The target is a DUF7344 domain-containing protein from Haloplanus.

Target sequence: MDAVFGVLSDARRRRTIRILQTREGSISVPALAETLAAREPGDPDPDRLVVSLQHVHLPKLETTGIVEYTSDRSGVQYGGGPLVERLLEQV

Starting nanobody, numbered sequentially like the target: QVQLVETGGGLVQPGGSLRLSCTASGFTFEIDFSTWYRQAPGKQRELVAVIVFEDGRTNYTDSVRGRFTISRDNTKNMVYLQMNSLKPEDTAVYYCNVGESSSWGQGTQVTVSS

Computed backbone of the complex, before any changes:
């Protein structure tokens, strides 16, 4: 419970989850970064977003079971369940 | 504005070592990771090393793994790149960055030549 709340406290991670929830399959990390860059204020650099996703955000999301990497680890998809979805509705 | 200053570059022989330093200032947000990049003449800037501040985890591009070490000094707000067993292909301008900053410093030149 507490780990899931901590992971969901970051706006970038919440936006990532919502993007993944709306897809029927995986997305590459660079494509996810482009999608996030297009939706975030400040027009962040997608290449810098790839670094933060790969090393900060996606590891936290994977550890809690909210996202899953593809077998070759080049992409990610939503892996969360009912608890995660209920918590996202509160924010 | 994020301001980045890289120091410690120089001319060394193959097999030599250098330690690069990075000072970052002027940021208005918490910094959760730091990076080193390099850019050789005629090439794109490439990621070399990452350090994640929360747990100390590091990662490196394959060509430098085992030879380079990124580290951080929280008390001095400094990030370092220790470069050992240098090769001519490591010749480049090296840049640090912090978090998702889009600002860049002037970099520090590393030249490895016999």
């Amino acid at each position: 419970m507490d780990a899931v709340f901590g992971v969901l406290s970051d706006a970038r991670r919440r936006r990532t989850i919502r993007i993944l929830q709306t897809r029927e399959g995986s997305i590459s990390v660079p494509a996810l970064a482009e999608t996030l860059a297009a939706r975030e204020p400040g027009d962040p650099d997608p290449d810098r977003l790839v670094v933060s996703l790969q090393h900060v955000h996606l590891p936290k999301l994977e550890t809690t079971g909210i996202v899953e990497y593809t077998s070759d680890r080049s992409g990610v998809q939503y892996g969360g369940g009912p608890l995660v979805e209920r918590l996202l509705e509160q924010v | 504005q994020v301001q980045l200053v890289e120091t410690g570059g120089g001319l060394v022989q193959p097999g030599g070592s250098l330690r690069l330093s990075c000072t970052a200032s002027g940021f208005t947000f918490e910094i959760d990771f730091s990076t080193w990049y390099r850019q050789a003449p005629g090439k794109q800037r490439e990621l070399v090393a990452v350090i994640v501040f929360e747990d100390g985890r590091t990662n490196y591009t394959d060509s430098v793994r085992g030879r380079f070490t990124i580290s951080r000094d929280n008390t001095k707000n400094m990030v370092y790149l220790q470069m050992n067993s240098l090769k001519p292909e490591d010749t480049a301008v090296y840049y640090c960055n912090v978090g998702e900053s889009s600002s860049w410093g002037q970099g520090t030149q590393v030249t490895v030549s016999s």

Every structure and binding effect described here is predicted by computation rather than measured in a laboratory.

In the nanobody, E54 of CDR2 forms a salt bridge with target K60, and S101 of CDR3 hydrogen-bonds through its backbone to target R48. D32 and V98 only graze target V56 and R48, respectively. What happens to binding if we go with D32->K + E54->S + V98->Y + S101->P?

Prediction: Binding gets weaker, so the starting sequence remains our working design. The mutant has no reliable placement on the target. Serine cannot keep the salt bridge and proline constrains the backbone, but any of the four mutations could be responsible.

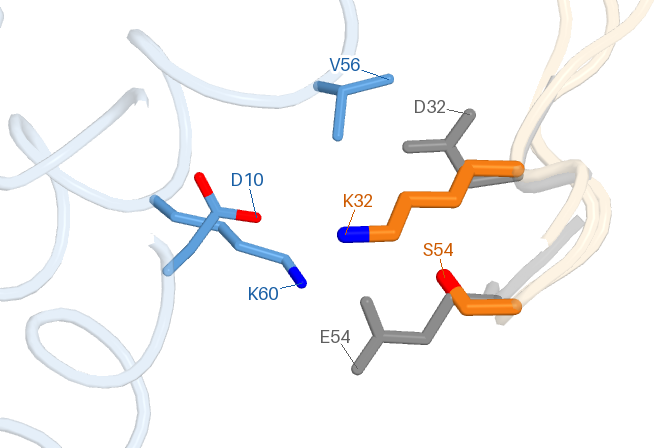
D32->K and E54->S laid onto the earlier pose near target D10, V56 and K60, with old side chains gray, new ones orange and target residues blue. Only one of the repeated predictions is pictured each time, with dashes for its possible hydrogen bonds; some don't hold up in repeat predictions, and the text doesn't count them.

Binder R57 in CDR2 hydrogen-bonds to the backbone of target H55, while the backbone of G99 in CDR3 bonds to target R48. Is R57->N + G99->R affinity-enhancing, affinity-reducing or affinity-neutral?

Prediction: Affinity-reducing, and we set it aside. The model cannot settle on a complex. Asparagine may fall short of H55, or position 99 may lack room for a side chain.

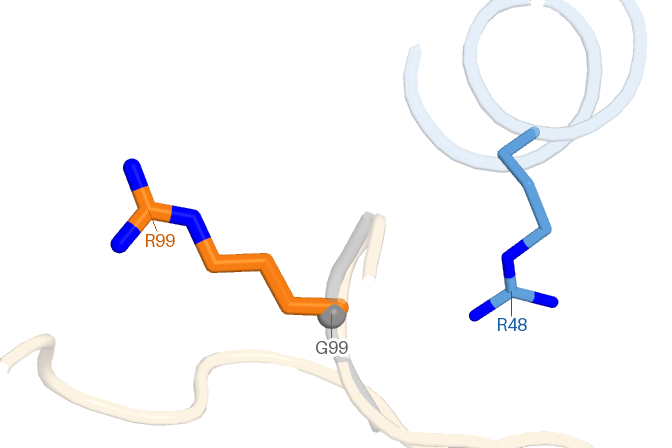
G99->R laid onto the earlier pose beside target R48.

Binder N97, also in CDR3, rests against the same target R48 that G99 bonds to. Does N97->I + G99->Y confer improved recognition of the target?

Prediction: No, recognition worsens, and the working design stands. The new contacts are uncertain, but two hydrophobic side chains, one replacing a glycine, plausibly make poor neighbours for a charged arginine.

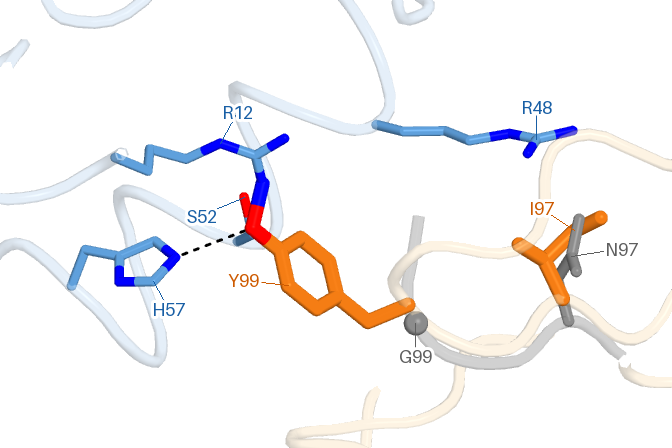
G99->Y and N97->I with target R12, R48, S52 and H57.

In CDR1, binder F33 lies against target V51, S52 and V56, while F29 and S34 make no lasting contact. R57 has its bond to target H55. How does binding respond to F29->G + F33->L + S34->A + R57->S?

Prediction: It weakens, and none of these is kept. No dependable pose emerges. Two contacting side chains shrink at once, which may leave this design too little to hold on with.

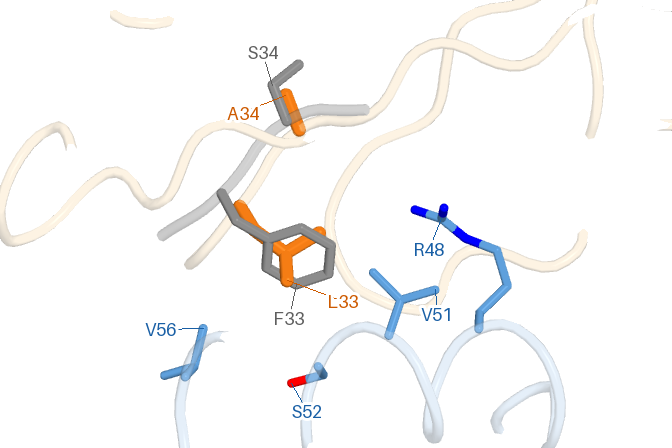
F33->L and S34->A with target R48, V51, S52 and V56.

Binder V52 in CDR2 sits against target H55 and V56, and S102 in CDR3 has no regular partner. How would you categorise the effect of V52->N + S102->P on affinity?

Prediction: Affinity-enhancing, and this becomes the working design. N52 hydrogen-bonds to the backbone of target H55, while binder R57 loses its bond to that backbone. P102 gains no stable contact. A short amide may suit this exposed backbone better than valine, though proline could also help by stiffening CDR3.

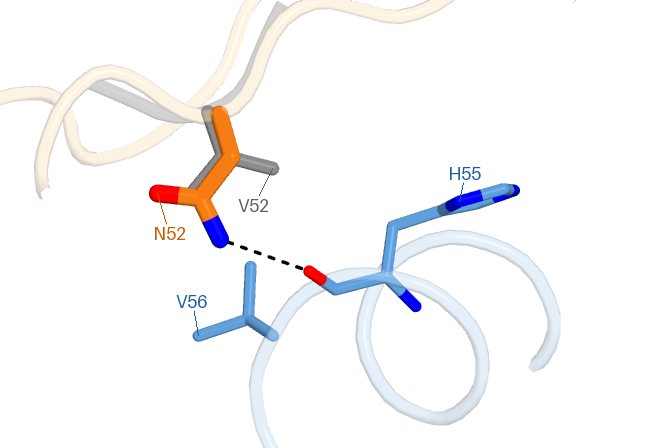
V52->N beside target H55 and V56.

Binder F33 still covers target V51, S52 and V56, and N59 in CDR2 leans on target H55. G99 bonds to target R48, which S101 now only brushes. Is recognition improved by F33->P + N59->S + G99->A + S101->N?

Prediction: No, it is much worse, and we discard the mutant. Its position on the target is unresolved. Three established contacts are altered together, so we cannot single out a cause.

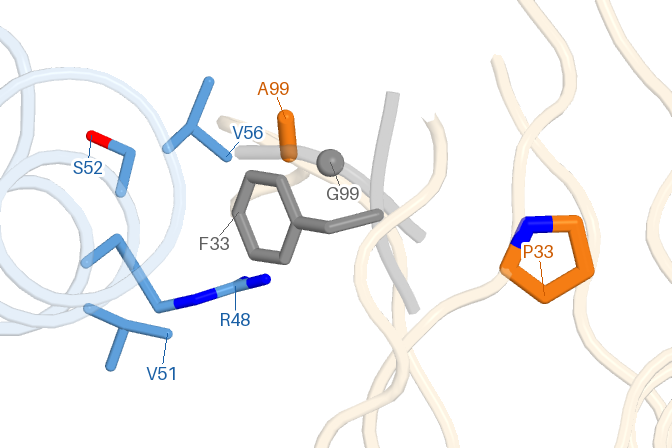
F33->P and G99->A laid onto the earlier pose near target R48, V51, S52 and V56.

Take the binder's aromatic ring over target V51, S52 and V56 by itself. What happens to binding with F33->L?

Prediction: It gets far weaker, so F33 stays for now. The model finds no convincing complex. Leucine is hydrophobic but smaller, which suggests that this particular design depends on the ring's broad coverage of the target helix.

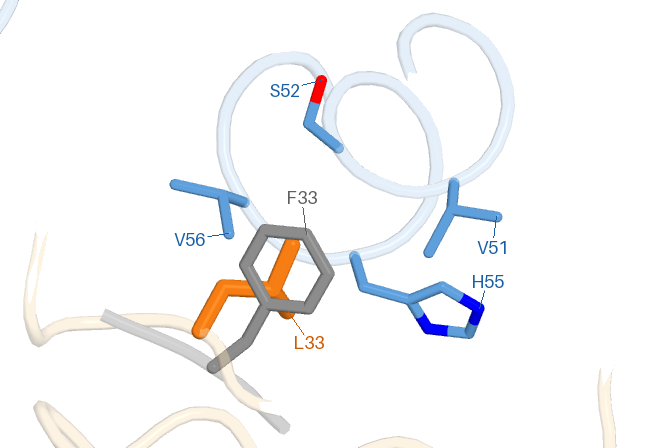
F33->L with target V51, S52, H55 and V56.

Binder G99 engages target R48 through its backbone. Where does G99->Q belong: enhancing, reducing or neutral?

Prediction: Strongly affinity-reducing, and we keep glycine. The mutant cannot be placed with confidence. Glutamine has the same backbone bonding groups, so the likely problem is that CDR3 needs glycine's flexibility or small size here. That would fit the arginine, tyrosine and alanine mutants too.

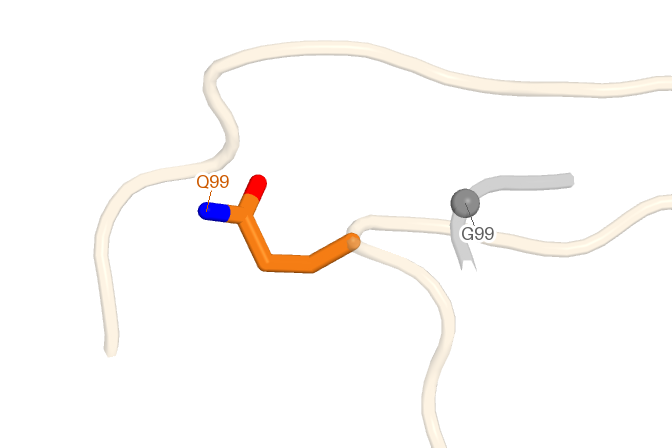
Close-up of G99->Q, with no target residue near enough to be drawn.

Binder N59 rests against target H55. Does N59->Q give better recognition?

Prediction: No, recognition worsens sharply, and N59 is retained. No trustworthy pose is found. Glutamine keeps the amide and adds just one methylene, so the fit against the histidine probably depends on side-chain length.

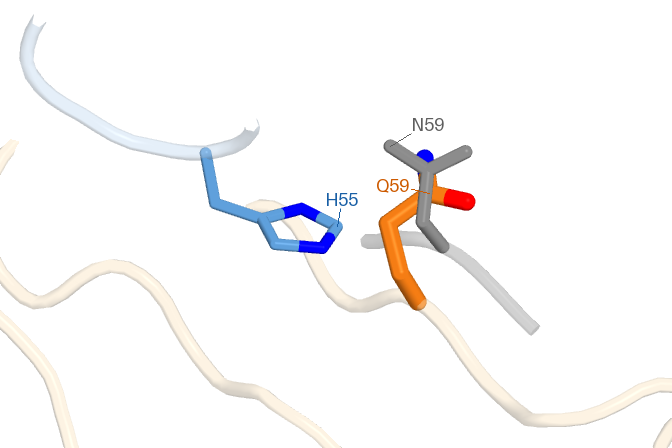
N59->Q beside target H55.

Binder E54 pairs with target K60, and S101 lightly touches target R48. What does E54->Q + S101->T do to binding?

Prediction: Binding gets weaker, and the working design is unchanged. The interface is left uncertain. Glutamine preserves glutamate's shape without its charge, which points to the salt bridge, as the earlier serine did. Neither was tested alone, however.

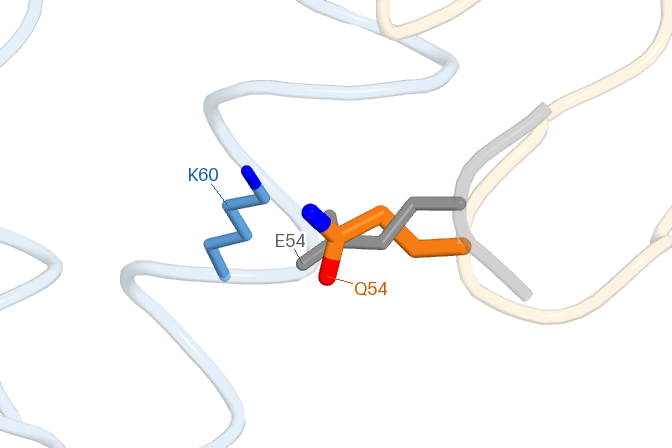
E54->Q beside target K60.

Binder T35 in CDR1 skims target R48 and V51, and V98 in CDR3 skims R48. Would you class T35->V + V98->K as raising affinity, lowering it or leaving it alone?

Prediction: Lowering it greatly, so neither is kept. There is no reliable complex to inspect, and such light contacts do not explain the size of the loss. Either residue might help support the binder's loops.

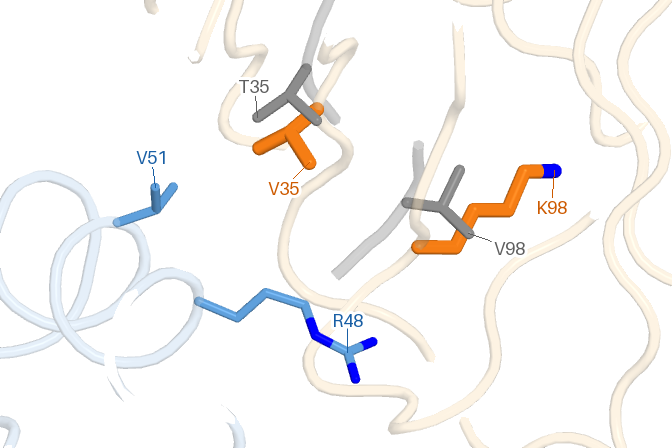
T35->V and V98->K with target R48 and V51.

Binder D32 is at the fringe of target V56, T35 grazes target R48 and V51, and N52 bonds to the backbone of target H55. Does D32->Y + T35->Y + N52->F improve recognition?

Prediction: No, it becomes far poorer, and we move on without them. The model cannot decide where the mutant sits. Phenylalanine cannot make the side-chain hydrogen bond to H55, and three new rings may crowd the interface.

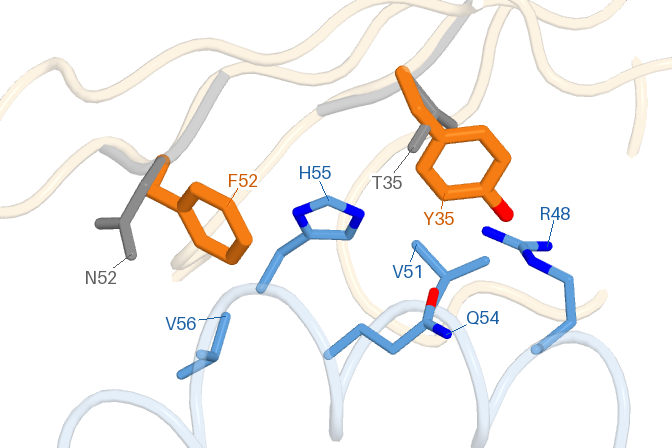
N52->F and T35->Y laid onto the earlier pose near target R48, V51, Q54, H55 and V56.

Binder V50 in CDR2 contacts target H55, F33 spans target V51, S52 and V56, and S101 brushes target R48. What becomes of binding with F33->I + V50->S + S101->Y?

Prediction: It weakens greatly, and the mutant is dropped. No clear binding mode appears. Losing the ring again while making position 50 polar probably thins the nonpolar contact with the helix, though the tyrosine may contribute.

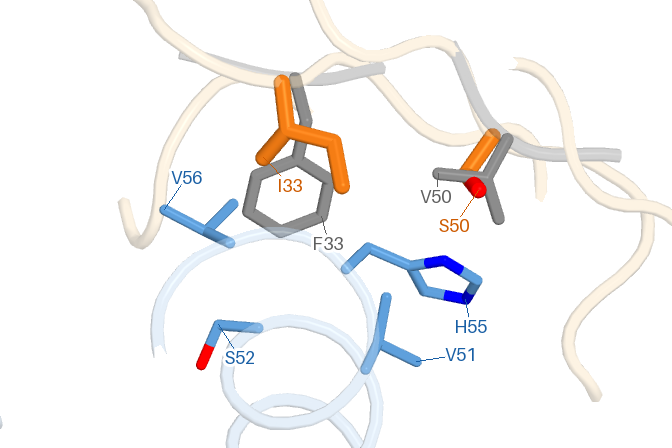
F33->I and V50->S with target V51, S52, H55 and V56.

Binder E100 in CDR3 forms a salt bridge with target R12 and both touches and hydrogen-bonds to target S52. F33, V50 and G99 hold the contacts we just met. Categorise F33->G + V50->T + G99->S + E100->S by its effect on affinity.

Prediction: Strongly affinity-reducing, so the working design holds. The pose is again indeterminate. Positions 33 and 99 have each proved sensitive alone, so we learn little about 50 or 100.

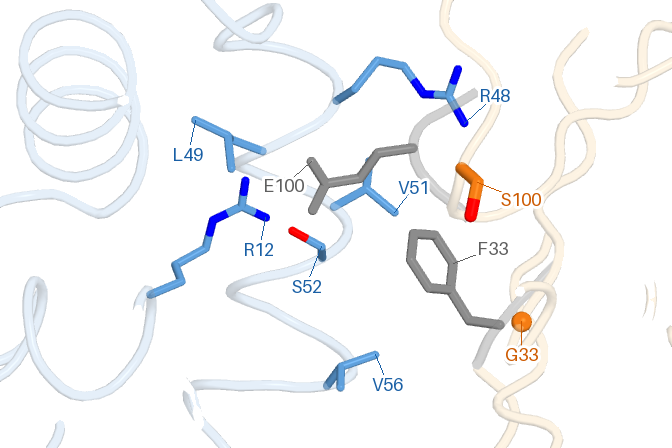
E100->S and F33->G laid onto the earlier pose near target R12, R48, L49, V51, S52 and V56.

Now consider only binder E100, with its links to target R12 and S52. Does E100->T confer improved recognition?

Prediction: Yes, recognition improves, and this is our new working design. The salt bridge is gone, but T100 nestles against target P44, R48 and L49 and makes a backbone-to-backbone hydrogen bond with target D45. Elsewhere, binder D32 bonds to target H57, and F33 and T35 settle against target R48. The shorter side chain seems to let CDR3 sit closer to the target loop, a fit worth more than the charge pair.

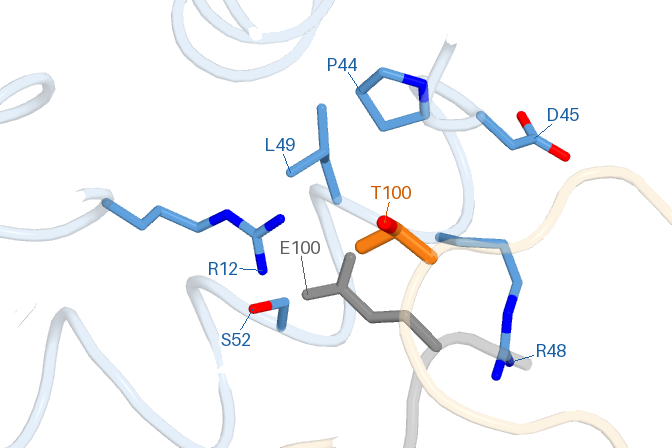
E100->T with target R12, P44, D45, R48, L49 and S52.

Binder F33 now touches target R48 as well as V51, S52 and V56. S34 in CDR1 and F53 in CDR2 have no persistent contacts. What happens to binding if we choose F33->L + S34->A + F53->Y?

Prediction: It improves, and all three are carried forward. L33 touches only target V51 and S52, while A34 and Y53 still have no steady partner. Binder framework residues L47 and W104 gain contact with target V51 and R48, respectively, and T100 bonds to target R12. Binder T35 loses its contact with R48, N97 its backbone bond to R48, and T100 its contact with target P44.

Recall that leucine alone was very costly earlier. The hold provided by T100 may have made the ring dispensable, or the two accompanying mutations may compensate.

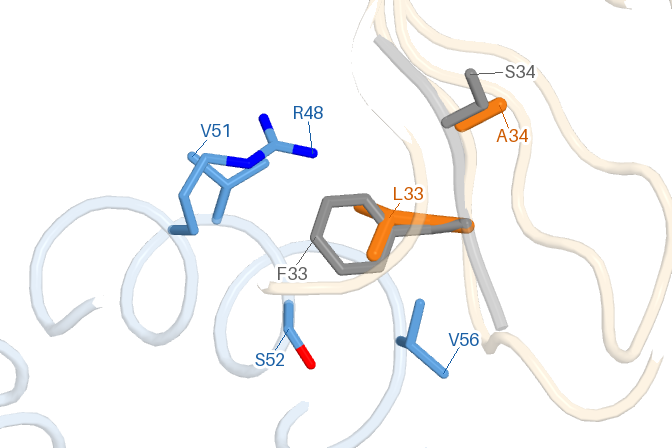
F33->L and S34->A with target R48, V51, S52 and V56.

Binder P102 just reaches target D43 and D45, while F29, G56 and R57 have no consistent target contact. Is F29->G + G56->D + R57->S + P102->K enhancing, reducing or neutral for affinity?

Prediction: Affinity-enhancing, and the working design takes all four. K102 lies along target D43, P44 and D45 and forms a salt bridge with D43. A positive charge suits this acidic loop, and the other three remain without stable contacts, so lysine is the likeliest contributor, though it was not tested alone.

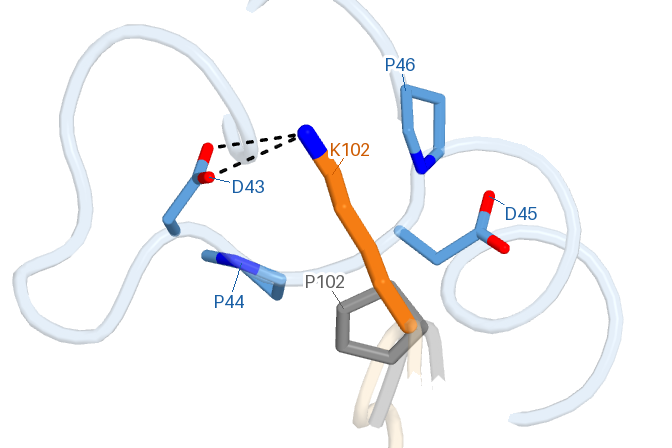
P102->K beside target D43, P44, D45 and P46.

Binder D32 now pairs with target R12 and hydrogen-bonds to target S52 and H57. E54 pairs with target R13 and K60 and touches V56, despite the like charge of target D10 nearby. T100 bonds to target R12 and D45 and contacts R48 and L49, while K102 holds the acidic loop. Is recognition better with D32->Y + E54->Y + T100->I + K102->H?

Prediction: No, it is far worse, and we keep the working design. No credible pose survives. The mutant gives up both acidic side chains, a hydroxyl and a dependable positive charge, so lost polar pairing is the probable cause.

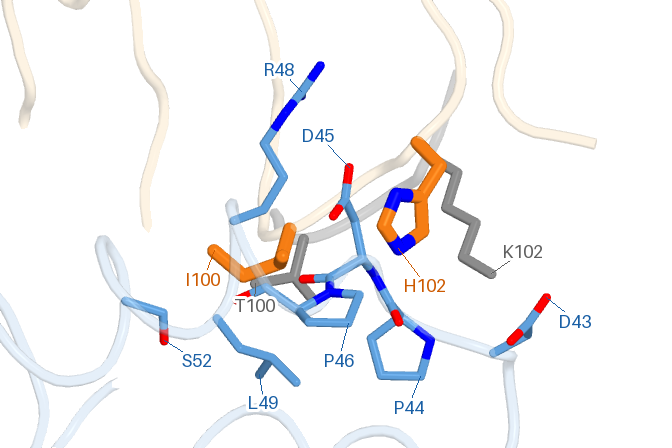
T100->I and K102->H laid onto the earlier pose near target D43, P44, D45, P46, R48, L49 and S52.

The best design overall therefore carries F29->G + F33->L + S34->A + V52->N + F53->Y + G56->D + R57->S + E100->T + S102->K. It is predicted to bind far better than the start, with a confidently modelled interface.

Final sequence: QVQLVETGGGLVQPGGSLRLSCTASGFTGEIDLATWYRQAPGKQRELVAVINYEDDSTNYTDSVRGRFTISRDNTKNMVYLQMNSLKPEDTAVYYCNVGTSKSWGQGTQVTVSS

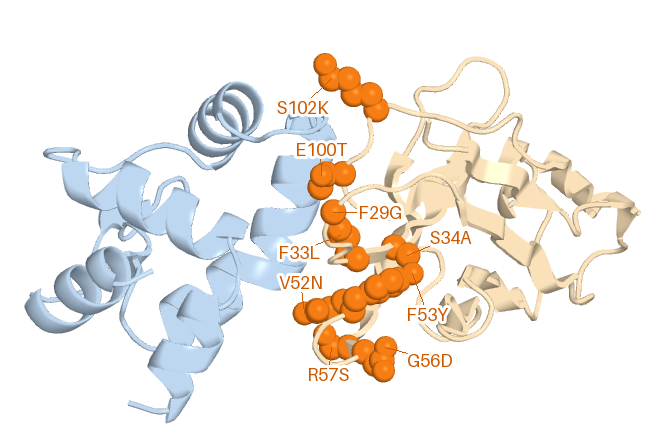
The final complex, with the target pale blue, the binder pale orange and side chains that differ from the start as orange spheres.

So what does this target want from a binder? The predictions favor a close fit along its helix from R48 to V56. Target R48 is surrounded by binder Y37, N97, T100, W104 and the backbone of S101, although binder R45 puts a like charge nearby. Target V51 takes hydrophobic side chains at binder 33 and 47, with leucine at 33 favored only in the later background. Target H55 is met by valine at 50, asparagine at 59 and a backbone-binding asparagine at 52.

Around that helix, the predictions favor acids at binder 32 and 54, facing target R12, R13 and K60, and lysine at 102, facing target D43. At 100 they prefer a compact threonine to glutamate, even at the price of a salt bridge. They argue against replacing G99 or lengthening N59 and, less firmly because those mutations came in groups, against removing the acids or crowding these polar sites with aromatic rings.